# Fitting a minibinder to PaaJ

The binder covers a surface of PaaJ, a subunit of bacterial phenylacetate-CoA oxygenase, made mostly of loops beside a short stretch of helix. Nonpolar side chains mingle there with exposed backbone and a few charges.

Target sequence: MNNLLKILTQIPDPEIPVINIVELGIVRDAKMISETEVEIIITPTYSACPAMFNIEEDIIKLFKEKGISAKVVTKMFPIWTTDWMTDEAREKLRAYGIVPPEKGADENHLHIPKKCPRCGSENTTQISRFGSTLCKASYQCQDCLEPFDYFKCH

The starting design is a helical minibinder of 89 residues that meets this surface mainly through helices 3 and 4.

Starting sequence: MSEELRELIREARRALRNVDYDNRDDWEEIEELLEDILRELERGDYSRRVIQMMRFILRMFDEVLEYLGEEELPRRIIDDIQMVLDRIQ

Co-folded model of the target and the binder:
């Protein structure tokens, strides 16, 4: 991990603060463009995510403390995909009871995850479109009766 | 909610239902309607979070116009706009 990416790992996702913006795959590129200026390219997990304004501000503040001016560029394309999450981020989500989408998740982004993370049952139902954040949905396994959250970024 | 905002939301939902993904004029109409909706939200007494969600969509709209032929981006943007409109109502 290059030094700029290490610095950026200090910034948690405001909506899911157990993971940082690097391991979530929001940071697409980071490079010094001069001795005192860095360019950071970020991509939102969904197009209505106001947390991106907070992330831009946090990046600028973090580098300003180091005497570096940050240029933050927000891009939608290529579209963020769960394949950009690190394995560590997926494990952090699972440890906190949030099911990450599988790699190569089907195109039905609003549909119920197929498997309960506790028992593997496919008999699961959505109990709320939104959990504690817009990026999560609440589900219940009908076989073991355990509730779980699903990370439903597109 | 004002009658003006209610009518703008109805027009935006119709434009979204009828959008031709490859037609720049259809997307520009949607963008103008969303800009009008944002102005009405800012005049009213609406949630700061809803206002910021609309602002972020509009900030990214230039990329929608740039990638008109890409089917995945238009579909995701439409879903996100619908979600924000639902939260106003």
């Amino acid at each position: 991990m290059n030094n700029l990416l290490k610095i950026l790992t200090q910034i948690p996702d405001p909506e899911i603060p157990v993971i940082n913006i690097v391991e979530l795959g929001i940071v697409r590129d980071a490079k010094m463009i001069s001795e005192t200026e860095v360019e950071i390219i970020i991509t939102p997990t969904y197009s209505a995510c106001p947390a991106m304004f907070n992330i831009e501000e946090d990046i600028i503040k973090l580098f300003k403390e180091k005497g570096i001016s940050a240029k933050v560029v927000t891009k939608m394309f290529p579209i963020w995909t769960t394949d950009w999450m690190t394995d560590e981020a997926r494990e952090k989500l699972r440890a906190y009871g949030i099911v990450p989408p599988e790699k190569g998740a089907d195109e039905n982004h609003l549909h119920i995850p197929k498997k309960c993370p506790r028992c593997g049952s496919e008999n699961t139902t959505q109990i709320s479109r939104f959990g504690s954040t817009l990026c999560k949905a609440s589900y219940q396994c009908q076989d073991c009766l355990e509730p779980f959250d699903y990370f439903k970024c597109h | 909610m004002s009658e003006e905002l209610r009518e703008l939301i109805r027009e935006a939902r119709r434009a979204l239902r009828n959008v031709d993904y490859d037609n720049r004029d259809d997307w520009e109409e949607i963008e103008e309607l969303l800009e009008d909706i944002l102005r009405e939200l800012e005049r009213g007494d609406y949630s700061r979070r809803v206002i910021q969600m609309m602002r972020f969509i509009l900030r990214m709209f230039d990329e929608v116009l740039e990638y008109l032929g890409e089917e995945e981006l238009p579909r995701r943007i439409i879903d996100d706009i619908q979600m924000v409109l639902d939260r106003i109502q």

Every structure and binding outcome here is computed, and none has been measured. Each round edits the reference, the best binder so far.

## Helices 3 and 4 against the target

Round 1. What follows from changing phenylalanine 56 to methionine and arginine 87 to isoleucine?

Prediction: The pair is expected to help, and becomes the reference. Binder Met56 keeps target Ala48, Cys49, Met52 and Phe53 but gives up Pro44, Ser47 and Thr74. Binder Ile87 rests on target Leu134, which arginine only grazed. A flexible side chain at 56 and a nonpolar one at 87 may both fit better, though their effects are not separated.

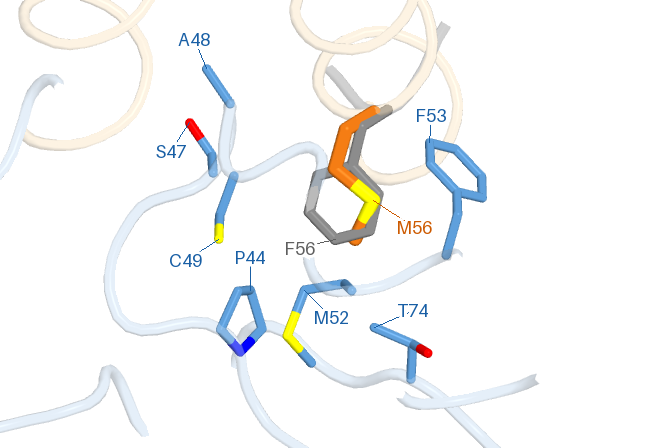
Phenylalanine 56 (gray) to methionine (orange), with target residues including Cys49, Met52 and Phe53 in blue. Here and below, any dashes link polar atoms that lie close in one sampled model; the description keeps to bonds found in a majority of the models.

Round 2. How does the binder fare with arginine 49 to glutamate and aspartate 80 to serine?

Prediction: These edits are expected to hurt. Position 49 loses its salt bridge to target Glu15, and position 80 its hydrogen bonds to target Ser47. New contacts elsewhere, including a salt bridge from binder Arg48 to target Glu57, apparently do not compensate.

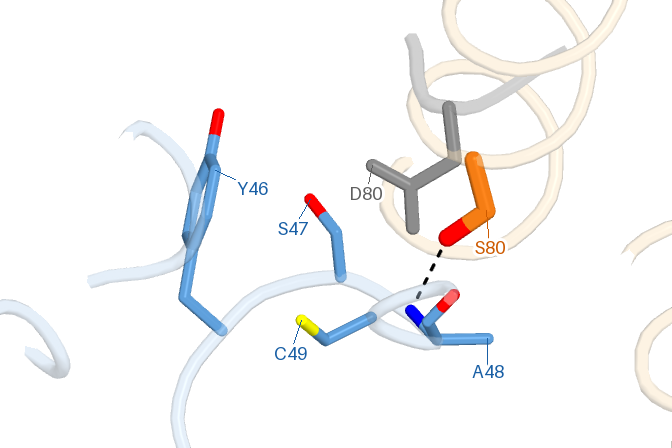
Aspartate 80 to serine, beside target Tyr46, Ser47 and Ala48.

Round 3. What does arginine 59 to glutamate do alone?

Prediction: The charge reversal is expected to hurt. Contact with target Phe53 survives, but the salt bridge to target Glu56 goes, and the two acids probably repel.

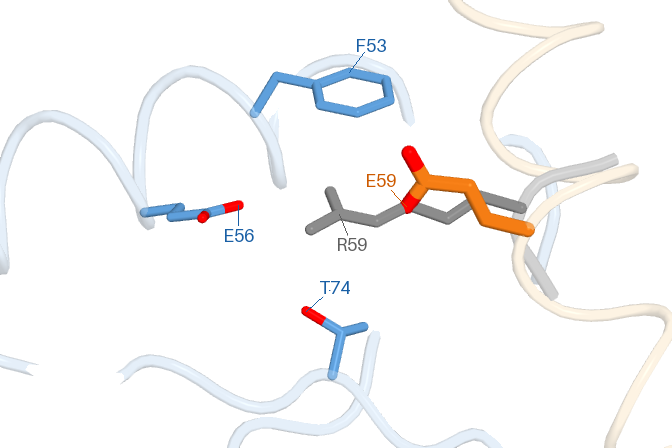
Arginine 59 to glutamate, with target Phe53, Glu56 and Thr74.

Round 4. What about glutamine 52 to asparagine, methionine 56 to phenylalanine and isoleucine 77 to valine?

Prediction: Together they are expected to hurt. The shorter binder Asn52 only skims target Phe53, and binder Arg55 loses that ring. Position 77 stays marginal. Binder Phe56 regains its wider reach, so touching more of the target is no guarantee of a better design.

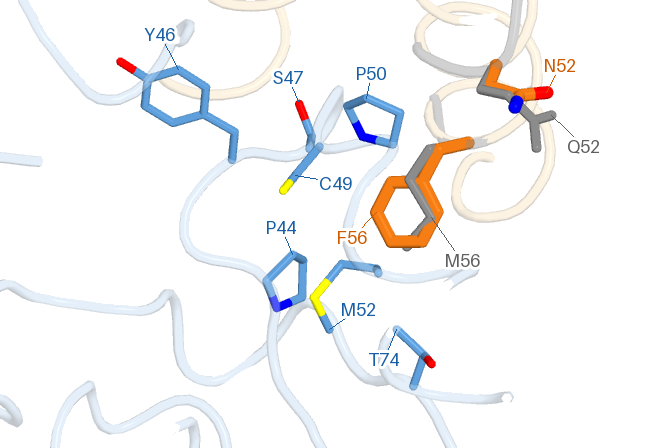
Methionine 56 to phenylalanine and glutamine 52 to asparagine, near target Pro44, Pro50 and Met52.

Round 5. What comes of arginine 49 to glutamate, methionine 56 to phenylalanine and proline 74 to glutamine?

Prediction: This set is expected to hurt. Binder Phe56 spreads out as before, but the bridge to target Glu15 breaks and binder Met83 leaves target Leu134. Binder position 74 makes no lasting contact in either form. Putting an acid near target Glu15 plausibly contributes.

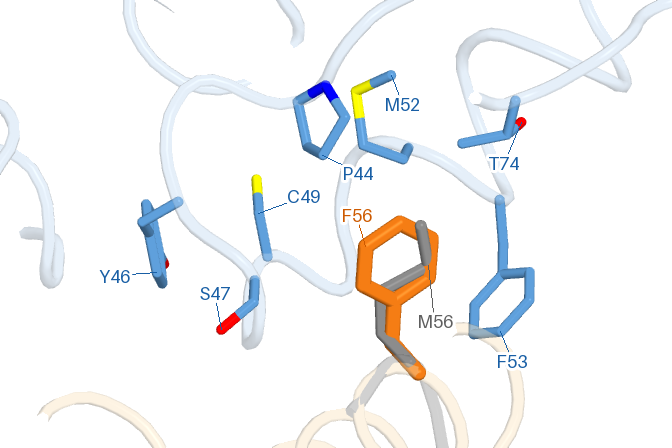
Methionine 56 to phenylalanine, among target Pro44, Met52 and Phe53.

Round 6. How do arginine 59 to tryptophan and methionine 83 to asparagine play out?

Prediction: They are expected to hurt badly. The variant cannot be placed reliably on the target, so its contacts are unknown. It lacks both the charge that paired with target Glu56 and the nonpolar side chain that covered target Phe130 and Leu134, which may weaken two separate footholds.

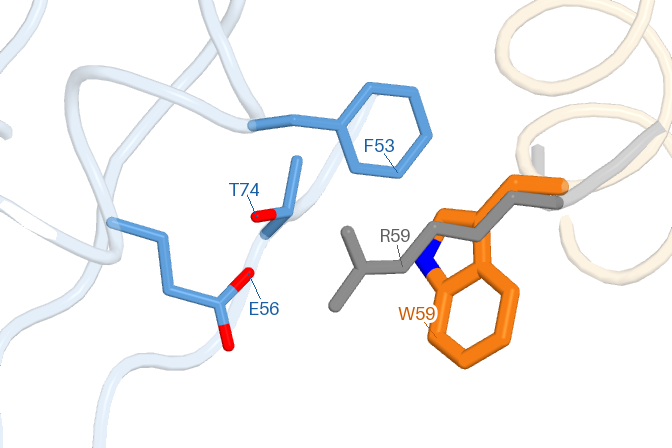
Arginine 59 to tryptophan, with the variant overlaid on the reference pose near target Phe53, Glu56 and Thr74.

Round 7. What is the effect of arginine 49 to methionine, methionine 54 to valine and methionine 56 to phenylalanine?

Prediction: The combination is expected to hurt. Uncharged binder Met49 cannot form the bridge to target Glu15. Binder Met83 and Ile87 both leave target Leu134, with Ile87 moving to target Phe130. Binder Phe56 makes its usual wider contacts, while position 54 stays off the interface.

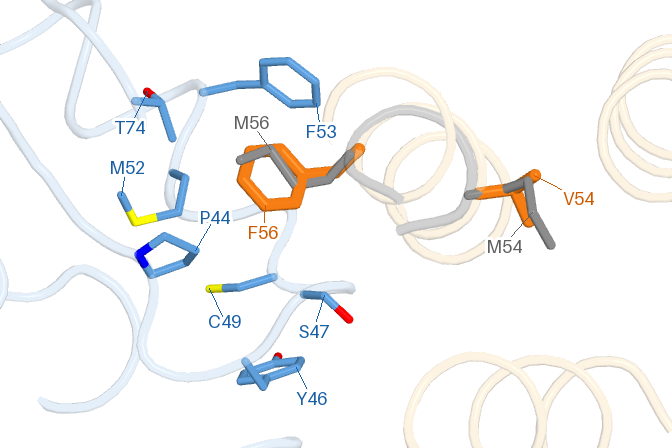
Methionine 56 to phenylalanine and methionine 54 to valine, with target Pro44, Met52 and Phe53.

Round 8. Where do methionine 53 to valine, arginine 76 to lysine and valine 84 to alanine lead?

Prediction: They are expected to hurt a great deal. Binder Val53 keeps target Pro50 but loses Ala48 and Leu134, suggesting that a short, branched side chain cannot span those loops. Binder Lys76 still meets target Ile79, and position 84 loses only a faint touch on target Ala48.

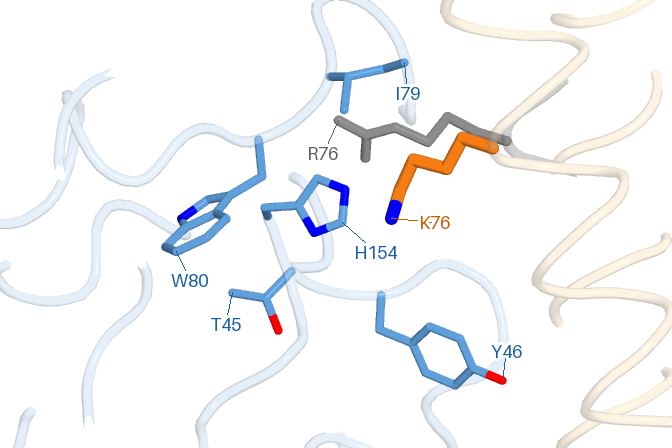
Arginine 76 to lysine, near target Ile79, Trp80 and His154.

Round 9. And arginine 76 to lysine by itself?

Prediction: Little change is expected, and the reference keeps arginine. Lysine preserves the charge and the contact with target Ile79, and adds target Met76. The previous loss therefore probably involves the other edits, with binder position 53 the likelier cause.

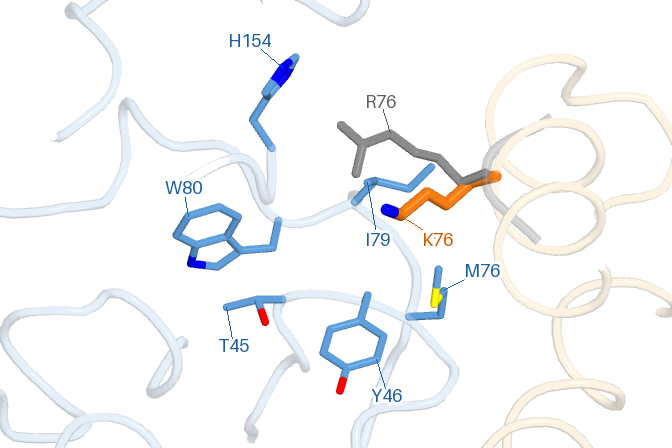
Arginine 76 to lysine, with target Met76, Ile79 and His154.

Round 10. What results from arginine 49 to methionine, glutamine 52 to asparagine and methionine 56 to phenylalanine?

Prediction: The trio is expected to hurt. Binder Met49 trades the bridge to target Glu15 for contact with target Leu134, which binder Met83 loses. Binder Asn52 draws back from target Phe53, and binder Phe56 reaches widely again. No single edit can be blamed.

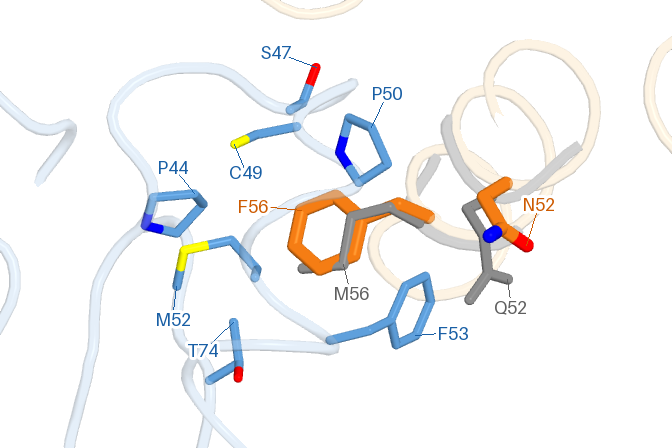
Methionine 56 to phenylalanine and glutamine 52 to asparagine, beside target Pro50, Met52 and Phe53.

## Around the target's Ser47 loop

Round 11. What happens on changing isoleucine 57 to leucine?

Prediction: This edit is expected to help, and joins the reference. Binder Leu57 keeps target Ala48 and adds target Ser47, including a hydrogen bond between backbones. Binder Met60 gains target Pro44 and Ser47, although binder Arg59 leaves target Phe53. Moving the side chain's branch away from the backbone may let the helix settle closer to the loop.

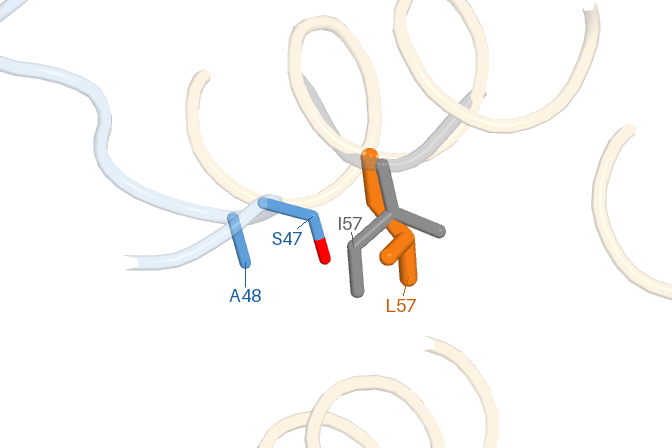
Isoleucine 57 to leucine, against target Ser47 and Ala48.

Round 12. How do leucine 73 to methionine and methionine 83 to leucine compare with the reference?

Prediction: The exchange is expected to hurt. Position 73 swaps target Ile79 for Phe77, while binder Leu83 retains target Tyr46 and Phe130 but misses Leu134. Both positions remain nonpolar, so shape and reach seem to matter.

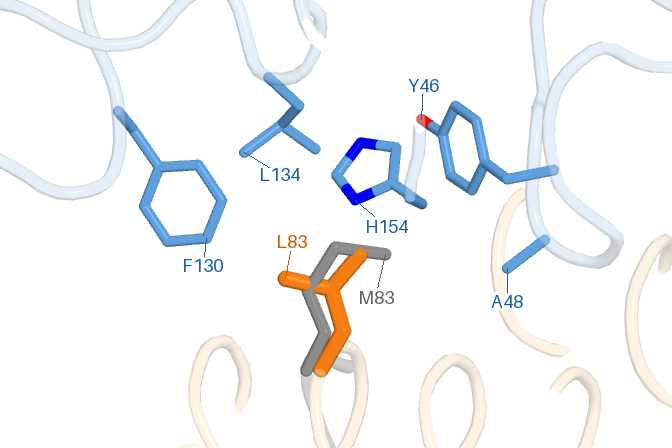
Methionine 83 to leucine, among target Tyr46, Phe130 and Leu134.

Round 13. What about asparagine 18 to glutamate, methionine 54 to valine and methionine 60 to phenylalanine?

Prediction: As a set they are expected to help, and all three enter the reference. Binder Phe60 keeps target Pro44, Ser47, Thr74 and Met76 and adds Lys75, while binder Gln52 gains target Pro50. The ring may fill the space between loops better. Positions 18 and 54 lie off the interface, but their contribution cannot be excluded.

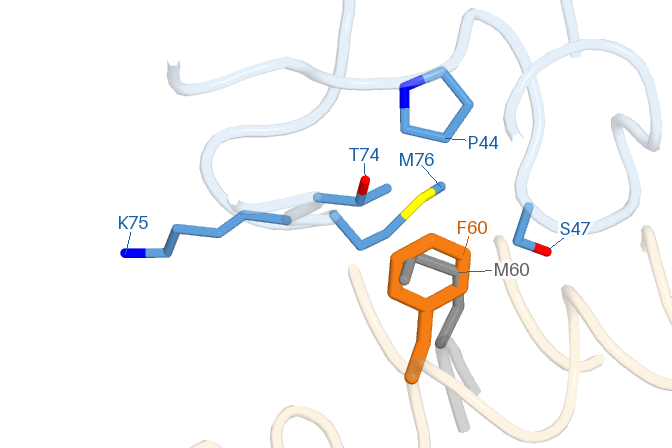
Methionine 60 to phenylalanine, with target Pro44, Ser47, Lys75 and Met76.

## Near target Phe77 and Phe53

Round 14. What follows from tyrosine 67 to glutamine and glutamate 70 to leucine?

Prediction: These loop edits are expected to hurt severely. Position 67 leaves target Phe77 and merely brushes target Pro50, and position 70 loses its light touch on Phe77. Binder Arg49, Met53 and Glu63 also shed contacts. The binder seems to shift, perhaps for want of the aromatic pairing.

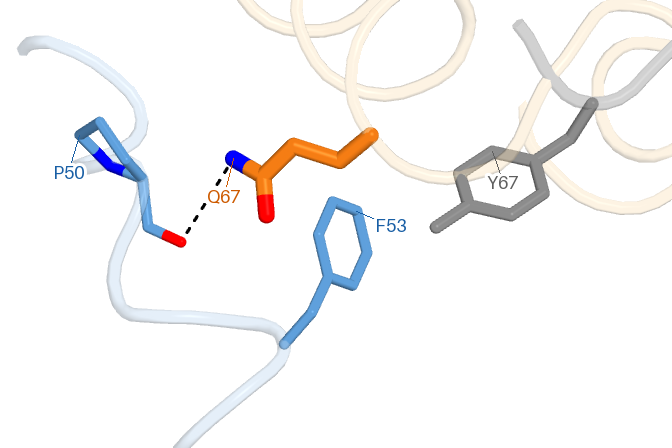
Tyrosine 67 to glutamine, with the old binder overlaid on the new pose near target Pro50 and Phe53.

Round 15. How does the binder fare with glutamine 52 to aspartate, tyrosine 67 to phenylalanine and leucine 73 to isoleucine?

Prediction: The edits are expected to hurt. Binder Asp52 keeps target Pro50 and Phe53, but binder Phe67 hardly reaches target Phe77, and binder Ile73 loses target Met76, Phe77 and Ile79. Binder Pro74 replaces Glu72 and Arg76 against target Ile79, suggesting that the start of helix 4 sits differently.

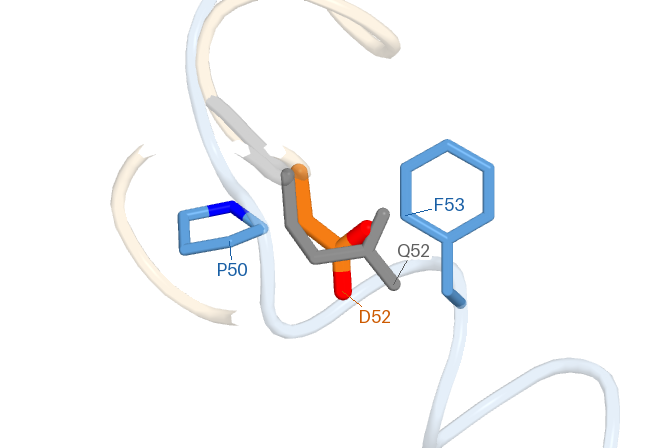
Glutamine 52 to aspartate, beside target Pro50 and Phe53.

Round 16. What do arginine 59 to valine and glutamate 63 to glutamine do?

Prediction: Removing both charges is expected to hurt greatly. Binder Val59 cannot bridge to target Glu56. Position 63 keeps its hydrogen bond to the backbone of target Met76 but exchanges that of Phe77 for Thr74. The lost bridge echoes round 3, though either edit could contribute.

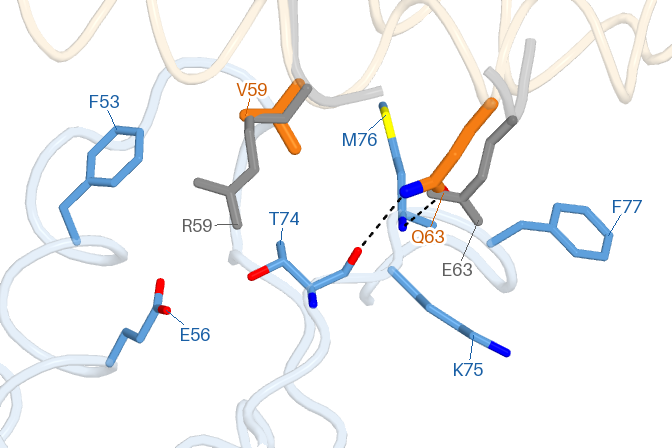
Glutamate 63 to glutamine and arginine 59 to valine, with target Glu56, Thr74, Met76 and Phe77.

Round 17. What does glutamine 52 to aspartate do alone?

Prediction: It is expected to make little difference, so glutamine stays. Contacts with target Pro50 and Phe53 persist, though binder Arg76 loses its hydrogen bond to the backbone of target His154. This points to positions 67 and 73, singly or together, in round 15.

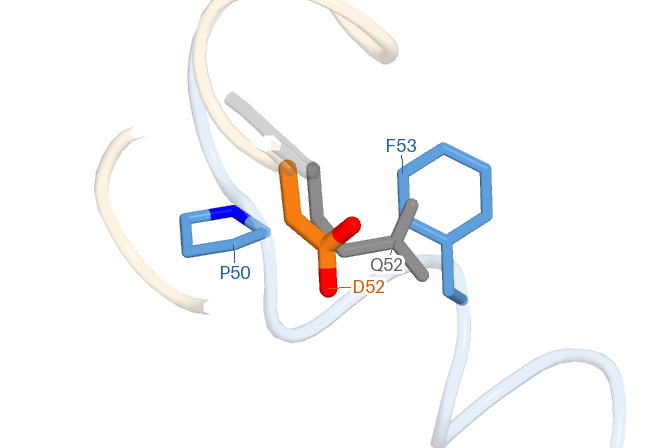
Glutamine 52 to aspartate, with target Pro50 and Phe53.

Round 18. What comes of methionine 56 to phenylalanine, glutamate 70 to phenylalanine and aspartate 86 to alanine?

Prediction: This set is expected to hurt substantially. Binder Phe56 adds target Pro44, Ser47 and Cys49, while binder Phe60 loses target Ser47 and binder Met83 loses target Tyr46. The rings at 56 and 60 may compete for room. Position 70 remains marginal and 86 out of contact, so contacts cannot explain any part they play.

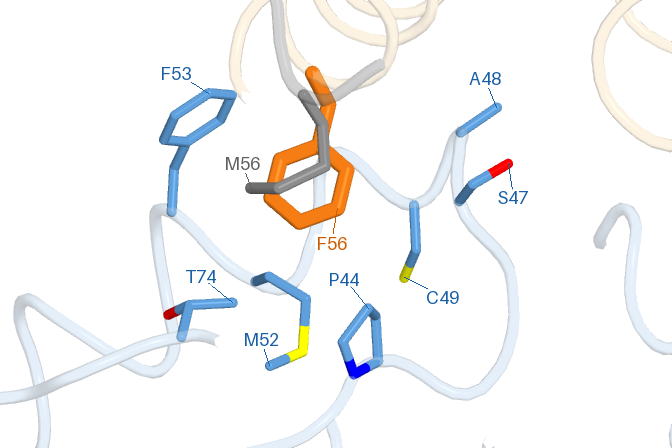
Methionine 56 to phenylalanine, among target Pro44, Ser47, Cys49 and Phe53.

## The whole interface

The best design carries the edits of rounds 1, 11 and 13. It is predicted to be far better than the start, with a confidently modelled interface.

Final sequence: MSEELRELIREARRALREVDYDNRDDWEEIEELLEDILRELERGDYSRRVIQMVRMLLRFFDEVLEYLGEEELPRRIIDDIQMVLDIIQ

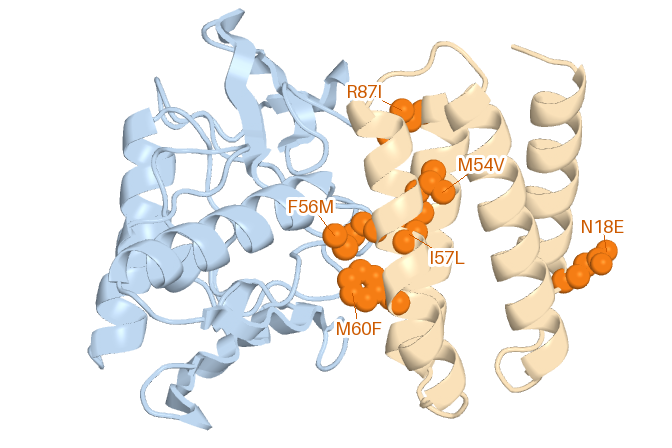
The final complex, with the target pale blue, the binder pale orange and side chains that differ from the start as orange spheres.

The predictions favor a nonpolar center on binder helix 3: a long Met53 spanning target Ala48, Pro50 and Leu134, a flexible Met56, Leu57 against target Ser47, and an aromatic Phe60 between the loops. Of these choices, only Leu57 is tested alone.

Around that center, they favor binder Arg49 and Arg59 opposite target Glu15 and Glu56, with binder Glu63 and Asp80 hydrogen bonding to the target's loops. Binder Tyr67 and Leu73 cover the patch around target Phe77, and binder Met83 and Ile87 bring nonpolar side chains to target Leu134. The binder tolerates aspartate at 52 and lysine at 76.

They disfavor an acid at binder position 59. On the evidence of combined edits, they also argue against removing either bridging arginine, restoring phenylalanine at 56, shortening 53, 80 or 83, and reshaping 67 or 73.